# Antibody Fv replacements against a bacterial DUF3136 domain-containing protein

Target sequence: MTKTLKPLTIAALESGFPAYCKALRRLVEAGSSLEKVKRTICWDCLQRLHSSLPRTYHSPEYLFYQYIRTKLILKEI

Starting Fv, with heavy (HC) and light (LC) chains each numbered sequentially: VH: QVQLVQSGAEVKKPGSSVKVSCKASGYTFNSYIISWVRQAPGQGLEWIGGIVPLNGRTNYNAKFQGRVTITVDKSTTTAYMELSSLRSEDTAVYFCARVEIDSSRIAFDVWGQGTTVTVSS VL: DIQMTQSPSSLSASVGDRVTITCKASQSIYDILAWYQQKPGKAPKFLIYAADILESGVPDRFSGSGSGTDFTLTISSLQPEDFATYFCQQDLLLIVTFGQGTKLEIK

Predicted complex (target, then binder):
């Protein structure tokens, strides 16, 4: 075990938001269960962003179901 | 400018069918679902169903399954809703509305003006 | 199917009042909830998505809150143009349901 890592600042989390969303969409497209997805770093970062800035950043639940919805709509394409 | 323009008012006898049109303009037709929502006089909003123009898939409220058919004509960017075996309780204003397929804005952001359908003996 | 129950069904209020309308889902819809305003003879107007995010051009006297099953729409200082019927709506997994509506009338 190494040093305790510092928590990311809100500013660092904000800059990472596109990458966290992309990672979550990839997990949904791969068919990952909600339980598995909730354990990921991208979920934790999205949750912390939503908790801090709820009107700016969607909850990870909202994004998960948005990506499921899009997947279901586009399934035959 | 984004518009959904619907066909005119209809007066129908019980047991007949009605087909309402919804002409879309001013946006990428294949990027949005078209849904149909009705409102009986003095009543709330009731979702009937929707269609994905991109692939032709439909999804219906179970209440209307078997009586409703939603279609599109991509060449005219027009959606249609046909309701058969009409009854007096089908008297309502029928709206079309759009929702974007791949968007965080999950809501009906643009609505047609409504089409009054009256079913009377 | 997910049932959406609004309360009150109607209310009377005066210009300048603070008004709160509630919407309850029969099961968790997370924060996947929209609010609409409808005036007589008109199509609904989209106000709020994701429970609390205002659509562009909606006055900031409107606000939404809630997640899970319990949601509120608040108008902080009622204006004459706000007298209308308000609907909540869910769209979890492509099945759409609306609340029955709340009619807001001038006192």
């Amino acid at each position: 075990m190494t040093k305790t890592l510092k928590p990311l600042t809100i500013a660092a989390l904000e800059s990472g938001f596109p990458a966290y969303c992309k990672a979550l969409r990839r997990l949904v497209e791969a068919g990952s269960s909600l339980e598995k997805v909730k354990r990921t770093i991208c979920w934790d970062c999205l949750q912390r962003l939503h908790s801090s800035l709820p009107r700016t950043y969607h909850s990870p639940e909202y994004l998960f179901y948005q990506y499921i919805r899009t997947k279901l709509i586009l399934k035959e394409i | 400018q984004v518009q959904l323009v619907q066909s005119g008012a209809e007066v129908k006898k019980p047991g007949s069918s009605v087909k309402v049109s919804c002409k879309a303009s001013g946006y990428t037709f294949n990027s949005y679902i078209i849904s149909w929502v009705r409102q009986a006089p003095g009543q709330g909003l009731e979702w009937i169903g929707g269609i994905v123009p991109l692939n032709g898939r439909t999804n219906y409220n179970a209440k209307f399954q078997g009586r409703v058919t939603i279609t599109v004509d991509k060449s005219t960017t027009t959606a249609y809703m046909e309701l058969s075996s009409l009854r007096s309780e089908d008297t309502a204003v029928y709206f079309c509305a759009r929702v974007e397929i791949d968007s965080s804005r999950i809501a009906f952001d643009v609505w047609g003006q409504g089409t009054t359908v009256t079913v009377s003996s | 199917d997910i049932q959406m129950t609004q309360s009150p069904s109607s209310l009377s209020a005066s210009v300048g009042d603070r008004v709160t309308i509630t919407c309850k889902a029969s099961q968790s819809i997370y924060d996947i909830l929209a609010w609409y305003q409808q005036k007589p003879g008109k199509a609904p107007k989209f106000l709020i998505y994701a429970a609390d995010i205002l659509e562009s051009g909606v006055p900031d006297r409107f606000s939404g809150s809630g997640s899970g099953t319990d949601f509120t729409l608040t108008i902080s200082s009622l204006q004459p143009e706000d007298f209308a019927t308000y609907f909540c709506q869910q769209d979890l997994l492509l099945i759409v349901t609306f609340g029955q509506g709340t009619k807001l009338e001038i006192k």

All structures and binding effects described here are computed, not measured.

## LC Y30D

LC Y30, in CDR-L1, lies against target E61 and Y65 and hydrogen-bonds to the latter. The predicted effect of LC Y30D on binding is neutral, so the starting design remains the reference. Aspartate touches only target E61, and the salt bridge from LC D91 to target R69 disappears. The contacts do not explain why these losses are tolerated.

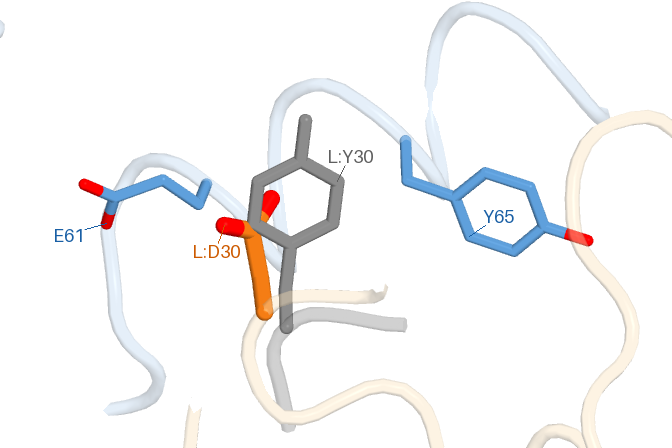
LC Y30D, with the old side chain gray, the new one orange, and target E61 and Y65 blue. Throughout, dashed lines are the polar contacts of just the one model drawn; the discussion ignores those that don't recur across predictions.

## HC D102N, LC I32W and LC D91W

HC D102 forms a salt bridge with target R25 and a hydrogen bond with T70. LC I32 touches target Y62 and Y65, and LC D91 pairs with target R69. In this mutant, the binder's predicted hold is far weaker, and the reference stays. No reliable complex emerges; removing two salt-bridging charges while adding two bulky rings may be too disruptive.

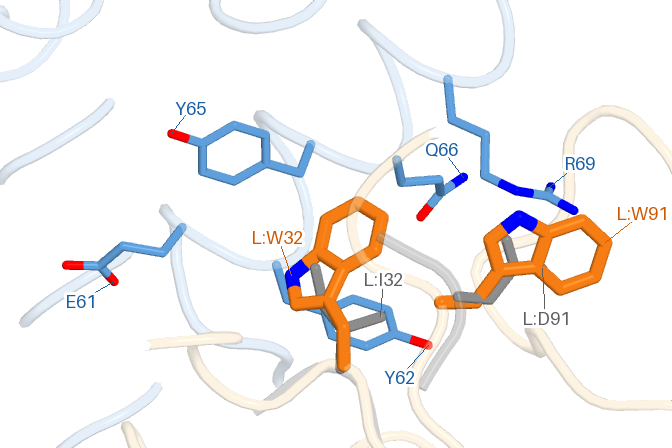
LC I32W and D91W overlaid on the reference pose, near target Y62, Y65 and R69.

## HC S103Y and HC I106F

In CDR-H3, HC S103 grazes target Q66, while HC I106 rests on target Y62, Q66 and R69. Replacing both yields a tighter predicted binder, which becomes the reference. The tyrosine hydrogen-bonds to target R69 and lies across R69 and I73; the phenylalanine covers target Y62, Y65 and Q66. HC D102 trades its bonds to target R25 and T70 for backbone hydrogen bonds to Q66 and T70. Together, the rings probably cover this helical face more fully.

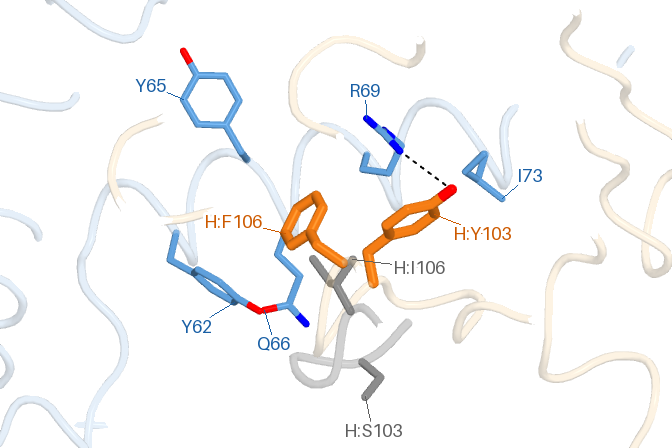
HC S103Y and I106F with target Y62, Y65, Q66, R69 and I73.

## HC R57E, HC Y103D and HC F106L

HC R57, in CDR-H2, hydrogen-bonds to the target backbone at K75 and E76. HC Y103 meets target R69 and I73, and HC F106 meets target Y62, Y65 and Q66. This mutant is predicted to bind more loosely and is dropped. HC E57 gains a salt bridge with target K75, but HC D103 only brushes target Q66 and HC L106 misses target Y65. The lost aromatic packing likely outweighs the new charge pair.

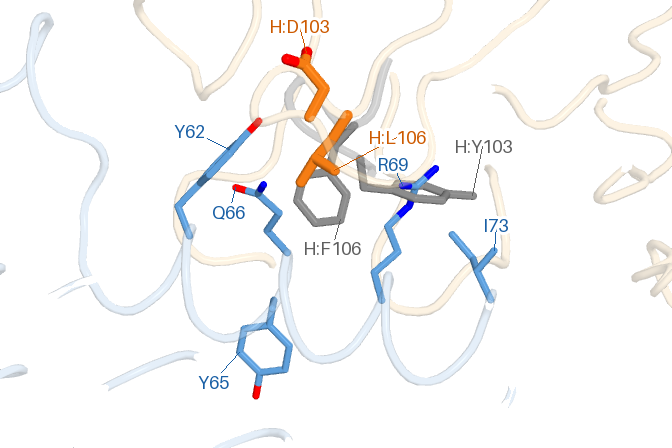
HC Y103D and F106L beside target Y62, Y65, Q66, R69 and I73.

## LC L94N

LC L94, in CDR-L3, sits against target R69 and L72. Following LC L94N, predicted affinity increases, and the mutant becomes the reference. Asparagine keeps only the contact with target R69. A polar amide may suit that charged neighbour better than leucine does, though no new bond appears here to explain the gain.

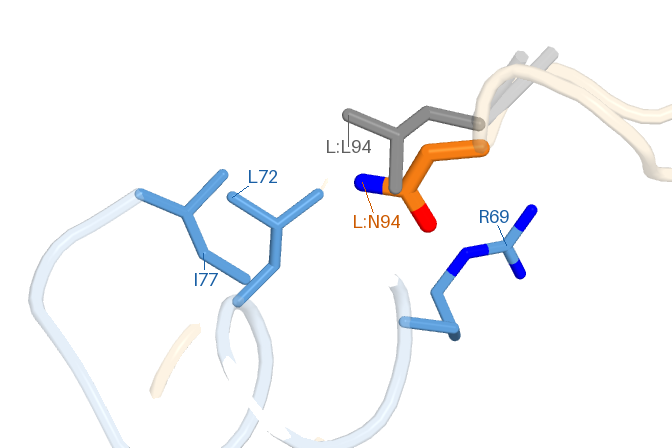
LC L94N with target R69, L72 and I77.

## HC R57K, LC I95T and LC V96I

HC R57 now only skims target K75 and E76, while LC I95 and V96 make no lasting target contact. The computed effect of these replacements on binding is neutral, and none is kept. Lysine forms a salt bridge with target E76, and both LC positions stay out of contact. HC Y103 loses its grip on target R69, which may offset the gain.

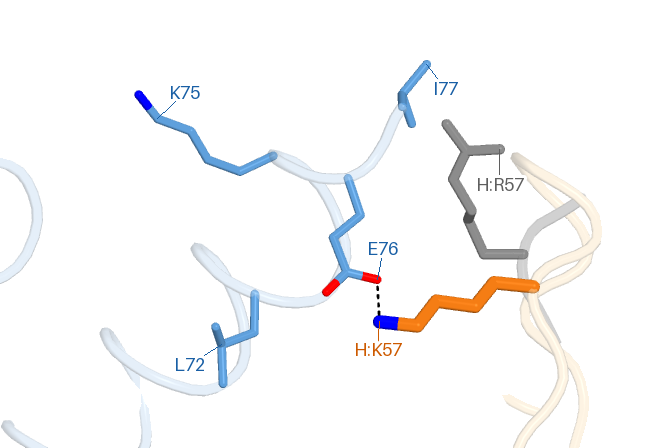
HC R57K near target L72, K75, E76 and I77.

## HC F106L

HC F106 lies over target Y62, Y65 and Q66. With HC F106L alone, the binder's modelled hold is far weaker, so phenylalanine stays. Leucine touches target Y62 and R69 but gives up Y65 and Q66. HC Y103 also loses target R69 and I73, although HC D102 regains its salt bridge. The ring at HC 106 therefore seems both to cover the helix and to position the rest of CDR-H3.

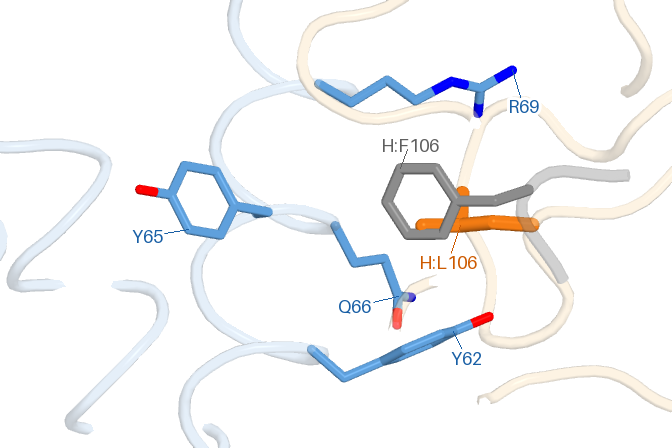
HC F106L against target Y62, Y65, Q66 and R69.

## HC N55L and LC D31L

HC N55, in CDR-H2, hydrogen-bonds to the backbone of target I73. LC D31, in CDR-L1, hydrogen-bonds to target S59 and touches Y62. The two leucines yield a far looser predicted binder and are discarded. The pose is uncertain, but neither new side chain can hydrogen-bond, so polar anchors are plausibly lost at both ends of the site.

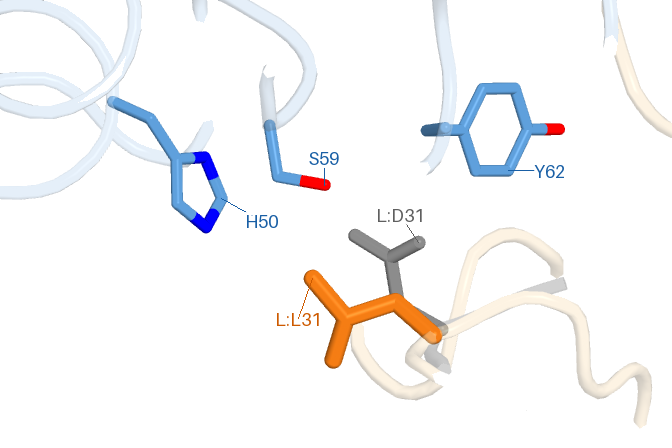
LC D31L near target H50, S59 and Y62.

## HC V52T and HC I101A

HC V52 in CDR-H2 and HC I101 in CDR-H3 both press on target I73. This mutant is expected to bind far more loosely, leaving the reference unchanged. It cannot be placed confidently on the target. Threonine adds polarity and alanine removes bulk, which together probably erode the hydrophobic seat for target I73.

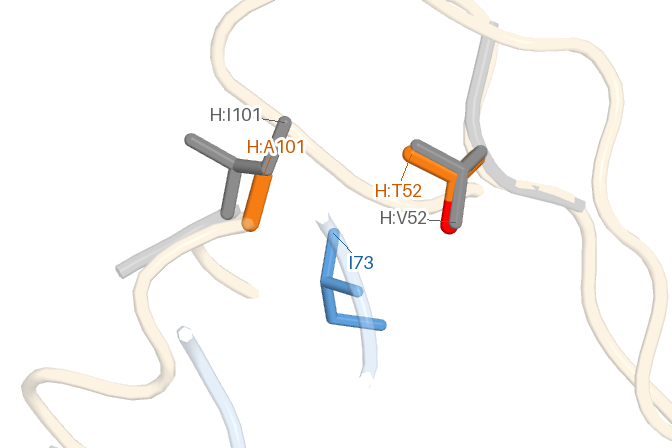
HC V52T and I101A overlaid on the reference pose around target I73.

## HC N55W and LC D31M

HC N55 bonds to the target I73 backbone, and LC D31 engages target S59 and Y62. With tryptophan and methionine in their places, predicted affinity decreases sharply, and neither is kept. Tryptophan spreads over target I73, L74 and I77, while methionine only grazes target H50, S59 and Y62. HC I33 also loses target I73. The added nonpolar surface apparently cannot make up for the missing hydrogen bonds.

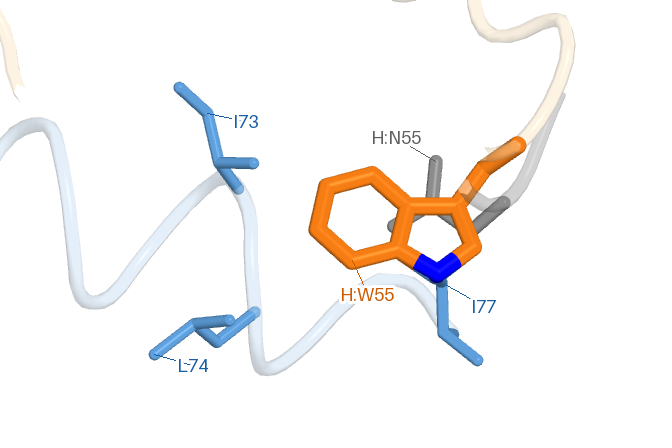
HC N55W with target I73, L74 and I77.

## LC D31F and LC L92E

LC D31 contacts target S59 and Y62. LC L92, in CDR-L3, leans on target Y65 and makes a backbone hydrogen bond to R69. The predicted effect of this pair on binding is strongly negative, and the reference stands. With no dependable pose, one possible reason is a double mismatch: a ring replaces a hydrogen-bond acceptor, and a charge replaces hydrophobic packing.

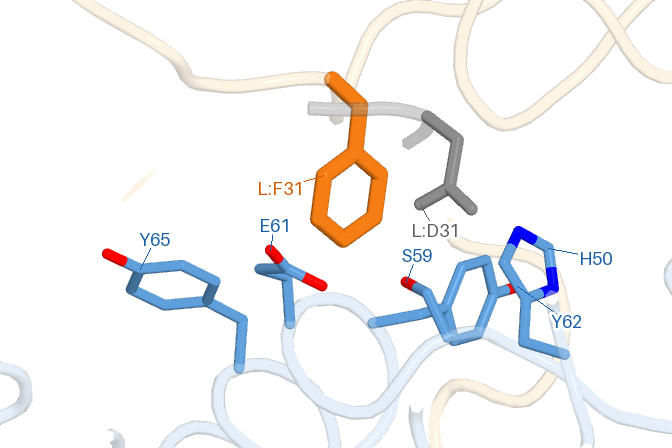
LC D31F near target H50, S59, E61, Y62 and Y65.

## HC V52W, LC D31P and LC I32L

HC V52 touches target I73, LC D31 meets target S59 and Y62, and LC I32 lies against target Y62 and Y65. In this mutant, the computed hold is far weaker, and nothing is carried forward. Its placement is unresolved. Tryptophan could crowd target I73 and proline could distort CDR-L1, but the individual effects cannot be separated.

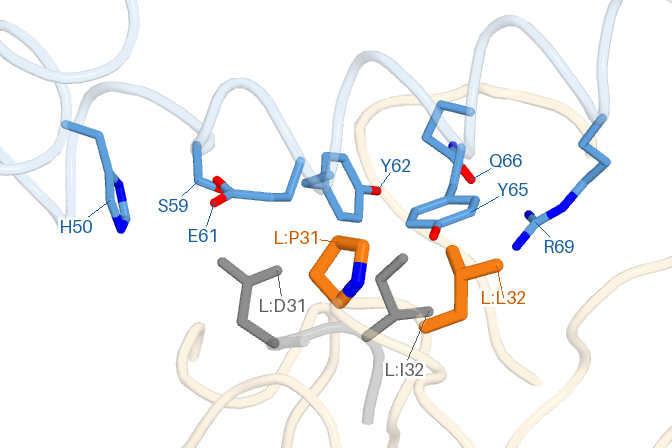
LC D31P and I32L near target S59, Y62 and Y65.

## HC N55P, HC S104T and LC L92D

HC N55 bonds to the target I73 backbone, HC S104 makes a backbone hydrogen bond to target Y62, and LC L92 contacts target Y65 and R69. These replacements yield a far looser predicted binder and are set aside. No trustworthy pose results. Losing the asparagine amide and placing a charge beside target Y65 are plausible causes; the threonine's share is unknown.

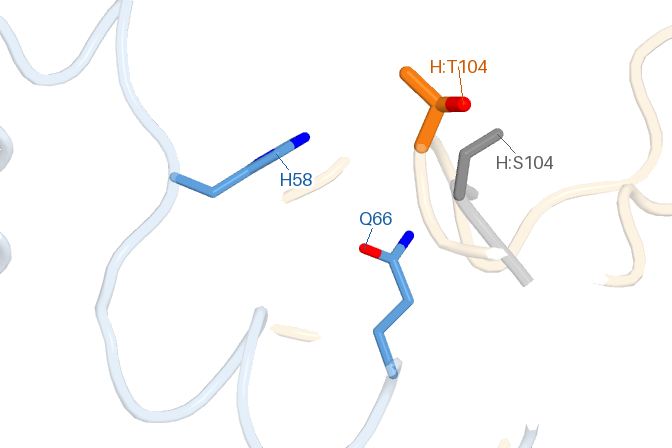
HC S104T with target H58 and Q66.

## HC I33V, HC L54I and HC R105K

HC I33, in CDR-H1, rests on target I73, HC L54 skims target L74, and HC R105 makes a backbone hydrogen bond to target Y62. This mutant is predicted to bind more tightly and becomes the reference. Each new residue only brushes its predecessor's partner. LC I53 gains packing against target R55, while HC Y103 loses its hydrogen bond to target R69. These conservative changes may let the Fv settle differently, but the contacts do not clearly explain the improvement.

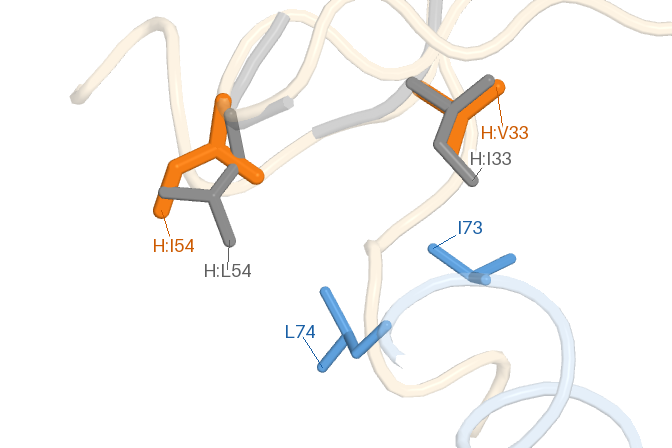
HC I33V and L54I beside target I73 and L74.

## LC L92G

LC L92 packs against target Y65 and bonds through its backbone to target R69. Following LC L92G, modelled affinity decreases steeply, so leucine is retained. Glycine makes no steady contact, and a hydrogen bond that LC N94 now makes to target R69 also goes. Leucine probably supplies packing while steadying CDR-L3, which flexible glycine would do poorly.

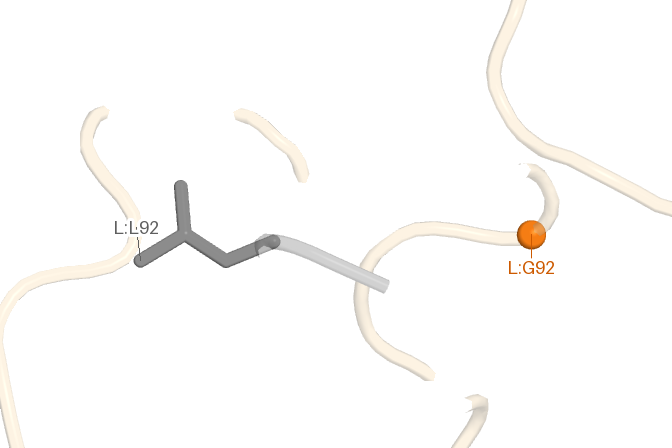
LC L92G, with the reference binder overlaid on the mutant's pose and no target residue drawn.

## HC V52D, LC L93I and LC N94E

HC V52 contacts target I73, and LC L93 lightly touches target Y65 and R69. LC N94 hydrogen-bonds to target R69 and lies against R69 and L72. The predicted effect of these replacements is strongly negative, and the reference holds. No convincing complex is found. Burying aspartate against target I73 is a likely cost, whether or not glutamate could pair with target R69.

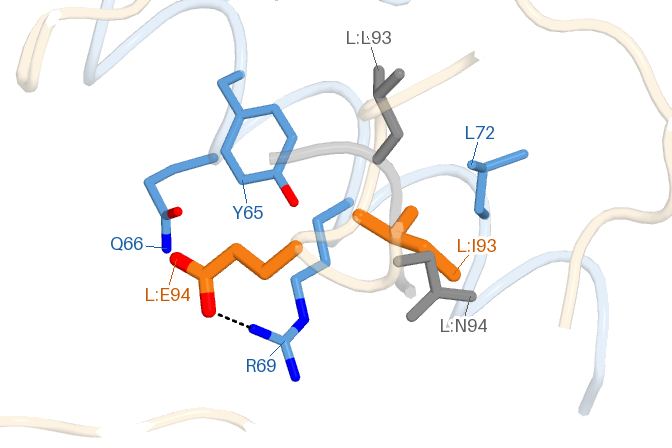
LC L93I and N94E near target Y65, Q66, R69 and L72.

## HC Y103S and HC S104L

HC Y103 covers target R69 and I73, and HC S104 makes a backbone hydrogen bond to target Y62. In this mutant, the binder's predicted hold is far weaker, and both replacements are dropped. Serine merely grazes target Q66. Leucine makes backbone bonds to target Y62 and Q66 and touches Q66 and R69, while LC I53 loses target R55. The neighbouring leucine seems unable to substitute for the tyrosine's reach to target I73.

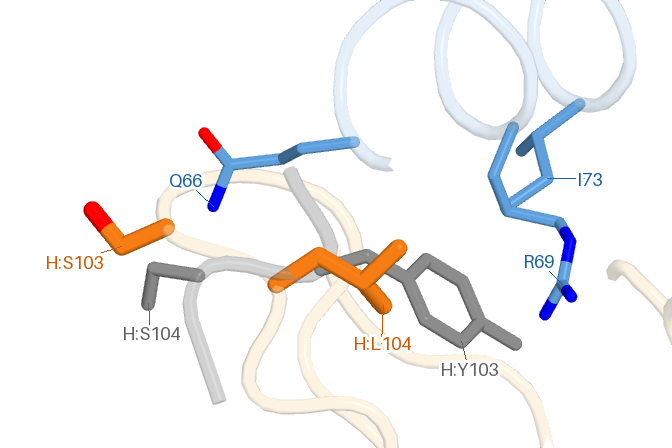
HC Y103S and S104L with target Q66, R69 and I73.

## HC I33V, L54I, S103Y, R105K and I106F with LC L94N

The best design carries these six replacements. It is predicted to bind far better than the starting Fv, and its interface is modelled with confidence.

Final sequence: VH: QVQLVQSGAEVKKPGSSVKVSCKASGYTFNSYVISWVRQAPGQGLEWIGGIVPINGRTNYNAKFQGRVTITVDKSTTTAYMELSSLRSEDTAVYFCARVEIDYSKFAFDVWGQGTTVTVSS VL: DIQMTQSPSSLSASVGDRVTITCKASQSIYDILAWYQQKPGKAPKFLIYAADILESGVPDRFSGSGSGTDFTLTISSLQPEDFATYFCQQDLLNIVTFGQGTKLEIK

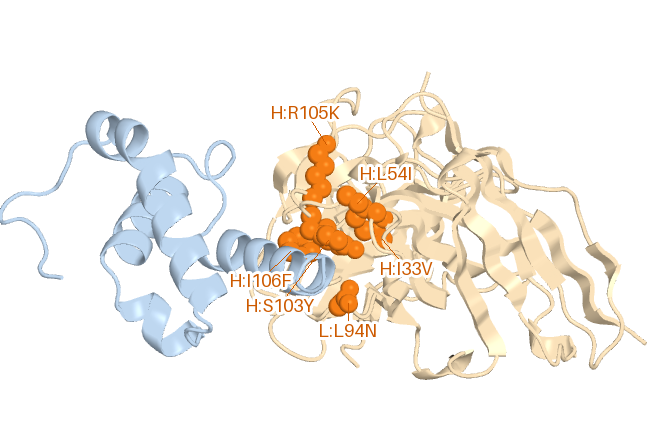
The final complex, with the target pale blue, the binder pale orange, and side chains that differ from the start as orange spheres.

## What this target wants from a binder

The predictions favor aromatic coverage of the target's helical face from Y62 to I73. Phenylalanine at HC 106, over target Y62, Y65 and Q66, is supported by a single replacement. Tyrosine at HC 103, over target R69 and I73, is favored too, though tested only in combinations. In CDR-L3, single replacements support leucine at LC 92 against target Y65 and asparagine at LC 94 beside target R69, which also pairs with acidic LC D91.

Combined replacements point, less certainly, to aliphatic residues at HC 52 and HC 101 near target I73 and L74, and to small hydrogen-bonding residues at the edges: HC N55 for the target I73 backbone and LC D31 for target S59. LC Y30D and the combination of HC R57K, LC I95T and LC V96I appear tolerated.

The predictions disfavor leucine at HC 106 and glycine at LC 92. Every mutant with an acid at LC 92, a polar or bulky residue at HC 52, or a nonpolar residue at HC 55 or LC 31 also fares far worse, although each carries other changes. Mutants with new salt bridges to target K75 or E76 show no net predicted gain, so preserving the helix packing and its flanking hydrogen bonds comes first.